# Substitutions in a nanobody against an RNA polymerase alpha C-terminal domain

The target is a protein from Streptosporangiaceae that contains an RNA polymerase alpha subunit C-terminal domain. The binder is a 122-residue nanobody.

Target sequence: MSTLIRESAAVLVAQSGLPDDHPIKALPGLTWHATKPLEKANPPIIMVEDLAARTDDELLQIPQFGQRRLDMVKSALLAALTEIAEKREQEHT

Starting nanobody: QVQLVESGGGSAQPGGSLRLSCAVSGSISVILRMGWFRQAPGKQRELVARIERFLKKINYADSVKGRFTISRDNGWNTVYLQSNSLKPEDSAVYYCNVLGIAEGAPRPGFYWGQGTQVTVSS

The site lies mainly along a helical stretch of the target from S75 to E89, with additional residues near the N-terminus, including E7 and Q15. All three of the nanobody's binding loops, CDR1, CDR2 and CDR3, reach it. Numbering runs sequentially along each chain and follows no antibody scheme.

Every structure and outcome here is a model's prediction, and none has been checked by experiment. Each trial makes one substitution in the running best, initially the starting nanobody, and is compared with it.

## Trial 1: E to V at position 103

The binder's E103, in CDR3, forms a salt bridge with the target's R6. What happens when valine takes its place?

Prediction: The variant ranks about the same and is not carried forward. V103 has no lasting contact with the target, so the salt bridge appears to contribute little.

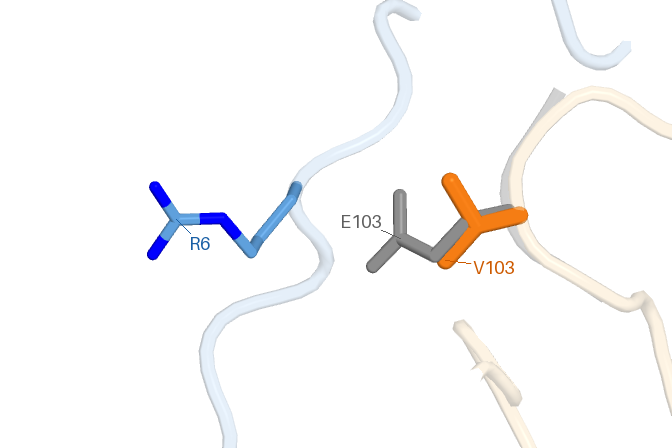
E to V at position 103 near the target's R6, with the old side chain in gray, the new one in orange and target residues in blue. Each close-up shows one of several predicted models, with close polar atoms joined by dashes; some don't hold up in repeat predictions, and the text doesn't count them.

## Trial 2: F to L at position 54

In CDR2, the binder's F54 rests against the target's S75, L78 and A79. How does leucine fare here?

Prediction: It ranks far lower, and F54 stays. The model cannot place this variant on the target with confidence. Leucine is also hydrophobic, but it may lack the broad, flat surface needed to cover this patch.

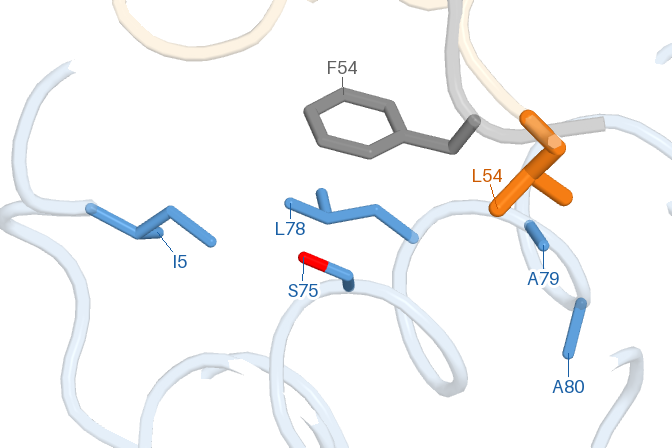
F to L at position 54, laid onto the earlier design's pose, with the target's I5, S75, L78, A79 and A80.

## Trial 3: G to L at position 100

The binder's G100, in CDR3, makes no consistent contact with the target. What does adding a leucine side chain do?

Prediction: Predicted binding is stronger, and this variant becomes the running best. L100 makes no consistent contact either, so contacts do not explain the gain. Replacing a flexible glycine may restrain the loop in a useful shape.

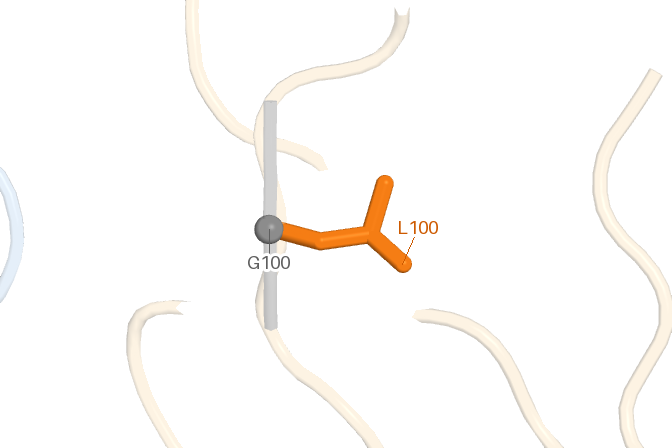
G to L at position 100, with no target residue close enough to be drawn.

## Trial 4: R to D at position 107

The binder's R107, in CDR3, sits near the target's R88, and both are positive. What follows from reversing the binder's charge?

Prediction: The substitution is predicted to destabilize the complex greatly and is dropped. D107 does form a salt bridge with R88, but the binder's F110 loses contact with the target's A85. The short, acidic side chain may shift CDR3 at a cost the new bridge cannot repay.

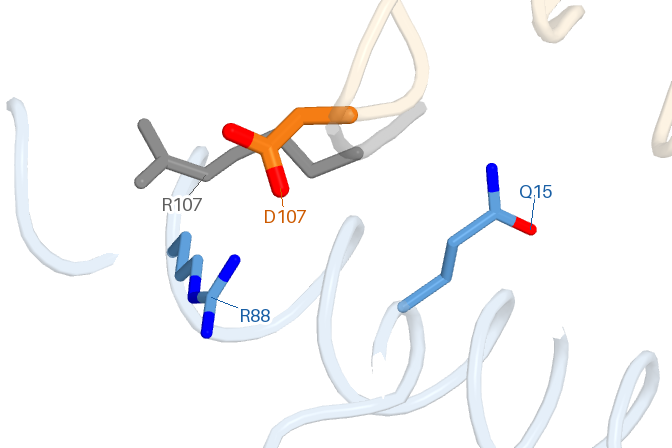
R to D at position 107, with the target's Q15 and R88.

## Trial 5: F to H at position 110

The binder's F110, in CDR3, lies against the target's A85 and E89. How does a smaller, polar ring compare?

Prediction: Histidine ranks far lower, so F110 remains. H110 touches E89 and hydrogen-bonds to it but leaves A85, and the binder's L99 loses the target's T82. Elsewhere, the binder's R33 gains contact with E86 and a salt bridge with E89, while its E52 comes close to the similarly charged E86. The new polar bonds apparently cannot make up for the lost nonpolar packing.

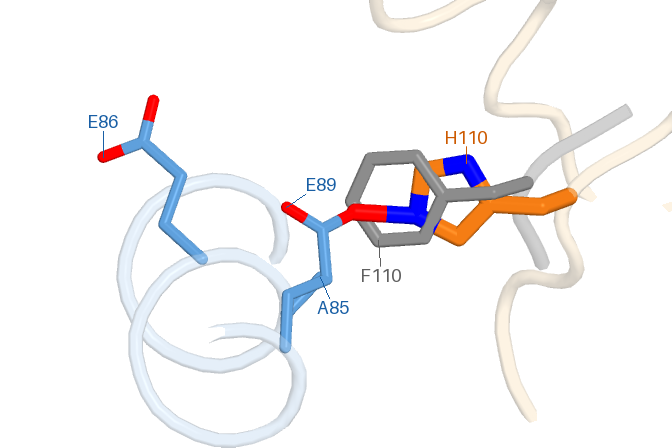
F to H at position 110, with the target's A85, E86 and E89.

## Trial 6: R to K at position 107

The binder's R107 lies beside the target's positive R88. What changes with lysine?

Prediction: The ranking is essentially unchanged, and arginine is kept. K107 sits near R88 just as arginine does. Together with the aspartate result, this suggests that a long, basic side chain suits the position despite the neighboring charge.

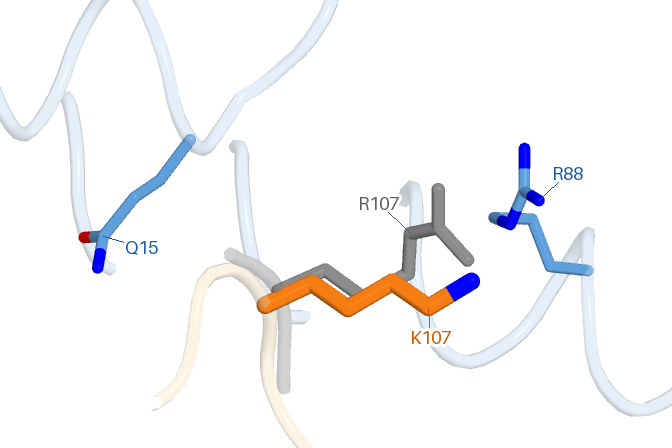
R to K at position 107, with the target's Q15 and R88.

## Trial 7: S to F at position 29

In CDR1, the binder's S29 hydrogen-bonds to the target's E7. What is the effect of a large aromatic side chain?

Prediction: Predicted binding is weaker, and S29 stays. F29 leans against the target's E7 and L12 but cannot make the hydrogen bond. A small hydroxyl group is probably a better partner for the glutamate than a nonpolar ring.

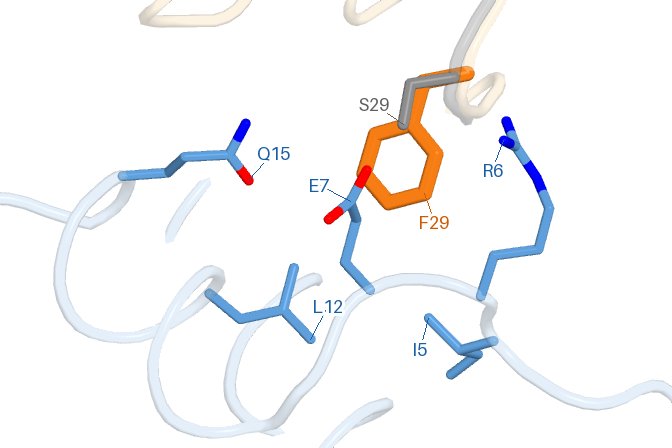
S to F at position 29, with the target's I5, R6, E7, L12 and Q15.

## Trial 8: L to Q at position 55

The binder's L55, in CDR2, nestles against the target's A79, T82 and E83. How does glutamine do in that spot?

Prediction: It ranks lower and is not kept. Q55 still touches A79 and T82, and now meets E83 through a hydrogen bond. That bond may not repay the cost of stripping water from an amide to set it against a largely nonpolar surface.

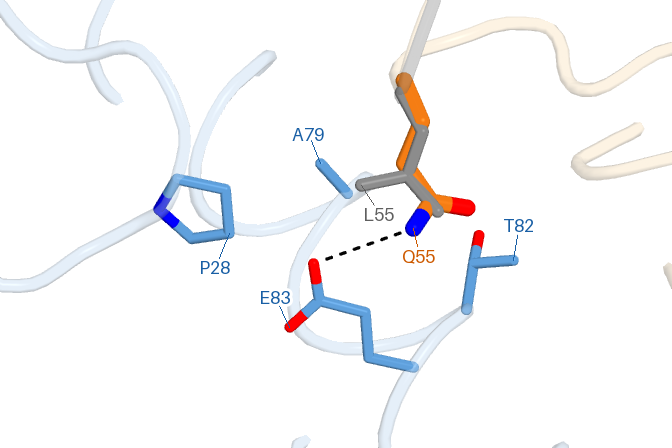
L to Q at position 55, with the target's P28, A79, T82 and E83.

## Trial 9: L to V at position 99

The binder's L99, in CDR3, contacts the target's T82 and A85. What happens with the shorter valine?

Prediction: The variant falls far below the running best and is discarded. No reliable bound arrangement emerges. Valine may be too short to reach the helix, or its branching near the backbone may alter the loop.

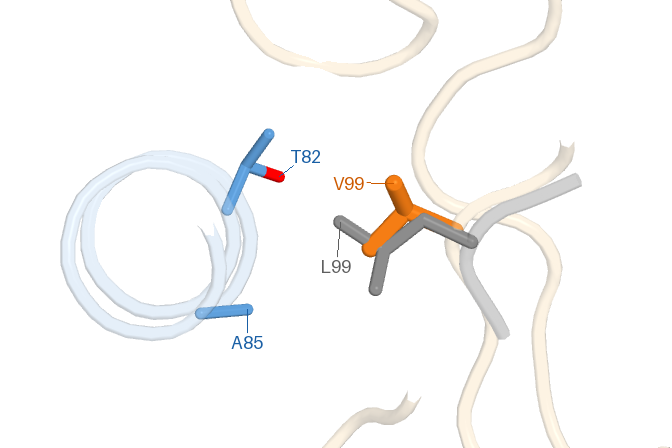
L to V at position 99, with the target's T82 and A85.

## Trial 10: I to A at position 101

In the running best, the binder's I101, in CDR3, touches the target's Q15. What does trimming it to alanine do?

Prediction: The design ranks far lower, so I101 is retained. The variant's position on the target is uncertain. Isoleucine's bulk may fill space at the interface or support the shape of CDR3, which a methyl group could not do.

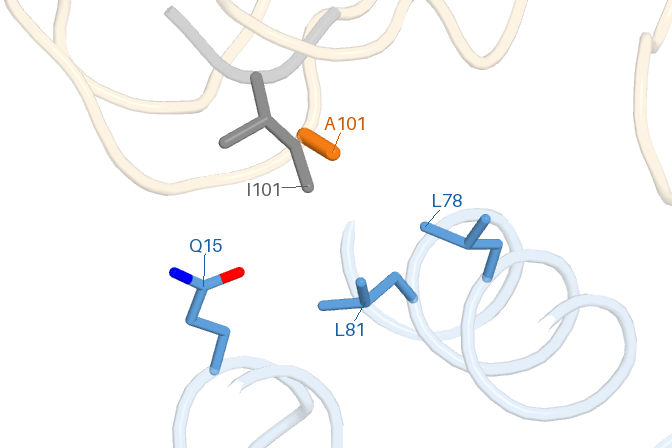
I to A at position 101, with the target's Q15, L78 and L81.

## Trial 11: F to Y at position 110

The binder's F110 meets the target's A85 and E89. How does an added hydroxyl group affect the complex?

Prediction: Tyrosine is predicted to destabilize it substantially and is set aside. Y110 still lies against E89, but its packing with A85 gives way to a hydrogen bond to that residue's backbone. As with histidine, a polar group on the ring seems to spoil a close nonpolar fit.

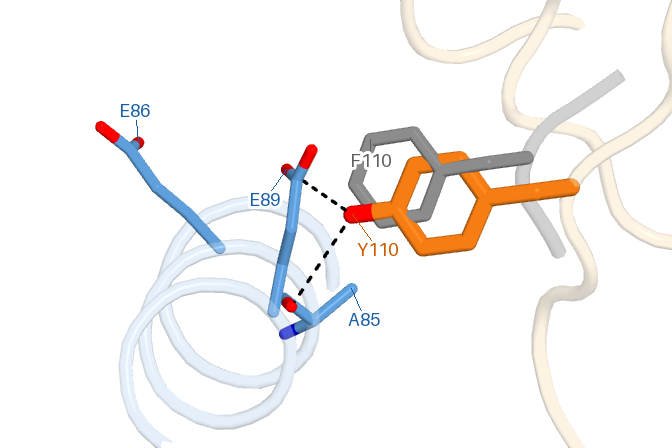
F to Y at position 110, with the target's A85, E86 and E89.

## Trial 12: F to M at position 54

The binder's F54 covers the target's S75, L78 and A79. How does a flexible methionine compare?

Prediction: It ranks much lower, and phenylalanine stays. The model finds no convincing placement for the variant. With leucine giving the same result, hydrophobicity alone seems insufficient, and the ring's size and rigidity probably matter.

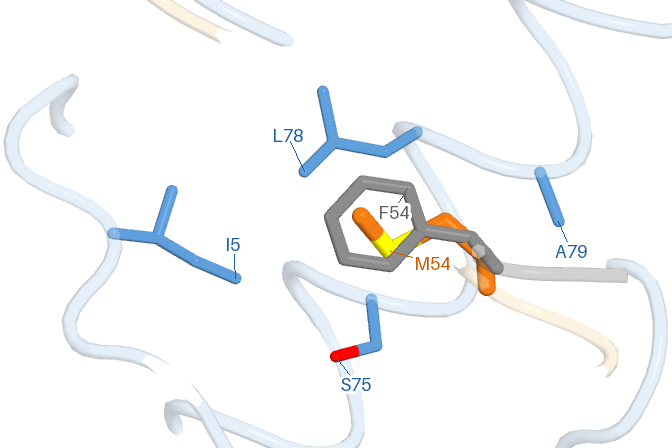
F to M at position 54, with the target's I5, S75, L78 and A79.

## Trial 13: E to A at position 103

In the running best, which carries L100, the binder's E103 no longer holds a regular contact with the target. What happens when it becomes alanine?

Prediction: The ranking hardly moves, and E103 is left in place. A103 also stays free of the target. Glutamate, valine and alanine all perform similarly, suggesting that this side chain matters little to the interface.

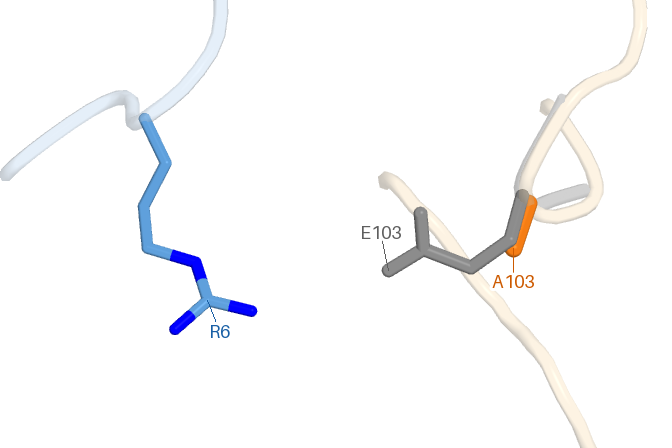
E to A at position 103, with the target's R6.

## Trial 14: F to L at position 54

The binder's F54 still sits against the target's S75, L78 and A79. How does leucine fare now that L100 is present?

Prediction: Once again it ranks far lower and is dropped, with no dependable placement on the target. The change in CDR3 does not appear to ease the need for the ring in CDR2.

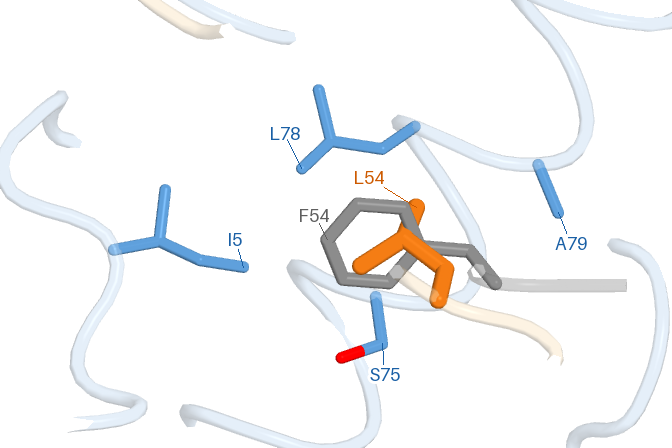
F to L at position 54, with the target's I5, S75, L78 and A79.

## Trial 15: E to H at position 52

The binder's E52, in CDR2, only grazes the target's T82, and in the starting design it lies near the similarly charged E86. What does histidine do here?

Prediction: It is predicted to stabilize the complex, and the variant becomes the running best. H52 rests against E86 and hydrogen-bonds to it. The binder's R33 also gains contact with E86 and a salt bridge with E89. Replacing a negative charge with a hydrogen-bond donor probably suits this acidic patch. The R33 contacts alone do not ensure a gain, since they also appear with H110.

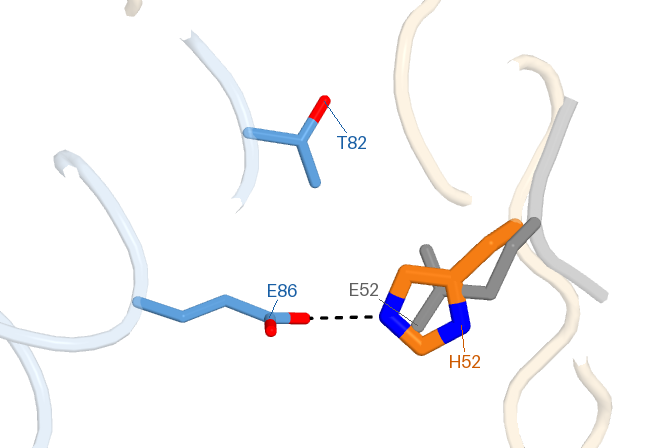
E to H at position 52, with the target's T82 and E86.

## Trial 16: R to Y at position 50

The binder's R50, in CDR2, forms a salt bridge with the target's E86 in the starting design but now only brushes E86 and E89. How does tyrosine compare?

Prediction: The two rank about equally, and R50 stays. Y50 makes no persistent contact with the target. With the binder's R33 and H52 engaging the acidic patch, R50 may have little left to add.

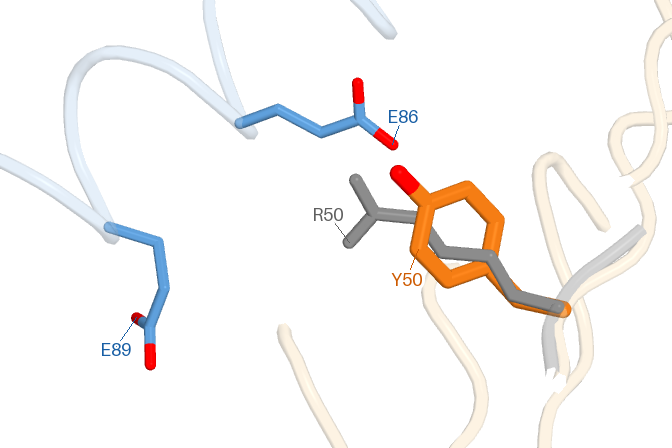
R to Y at position 50, with the target's E86 and E89.

## The final design

The best design overall carries G to L at position 100 and E to H at position 52. It ranks far higher than the starting nanobody, and its interface is predicted with confidence.

Final nanobody: QVQLVESGGGSAQPGGSLRLSCAVSGSISVILRMGWFRQAPGKQRELVARIHRFLKKINYADSVKGRFTISRDNGWNTVYLQSNSLKPEDSAVYYCNVLLIAEGAPRPGFYWGQGTQVTVSS

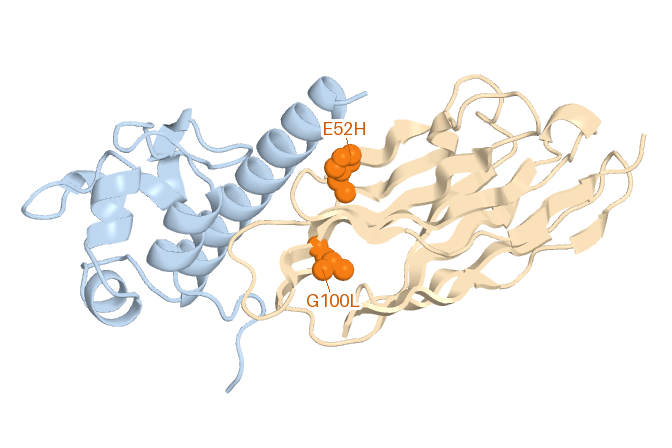
The whole final complex, with the target in pale blue, the binder in pale orange and the side chains that differ from the start as orange spheres.

## What this target wants from a binder

The predictions favor closely fitted nonpolar side chains along the target's helix. The binder's F54 covers S75, L78 and A79, L55 meets A79, T82 and E83, L99 meets T82 and A85, and F110 meets A85 and E89. Both phenylalanines and both leucines outrank every replacement tried. The binder's V30, L32 and P108 add contacts with L78 and L81, though no trial tests them.

Near the target's glutamates, the predictions favor hydrogen-bond donors and positive charge: the binder's S29 for E7, H52 for E86, and R33 for E86 and E89. Within CDR3, they favor leucine over glycine at 100, isoleucine over alanine at 101, and a long, basic residue at 107. Binder positions 103 and 50 tolerate the substitutions tried.

The predictions argue against shrinking the hydrophobic side chains at 54, 99 and 101, placing a bulky ring at 29, or leaving an acid at 52 beside the target's E86. They also argue against trading packing for a polar bond: at binder positions 55, 107 and 110, a new hydrogen bond or salt bridge comes with weaker predicted binding.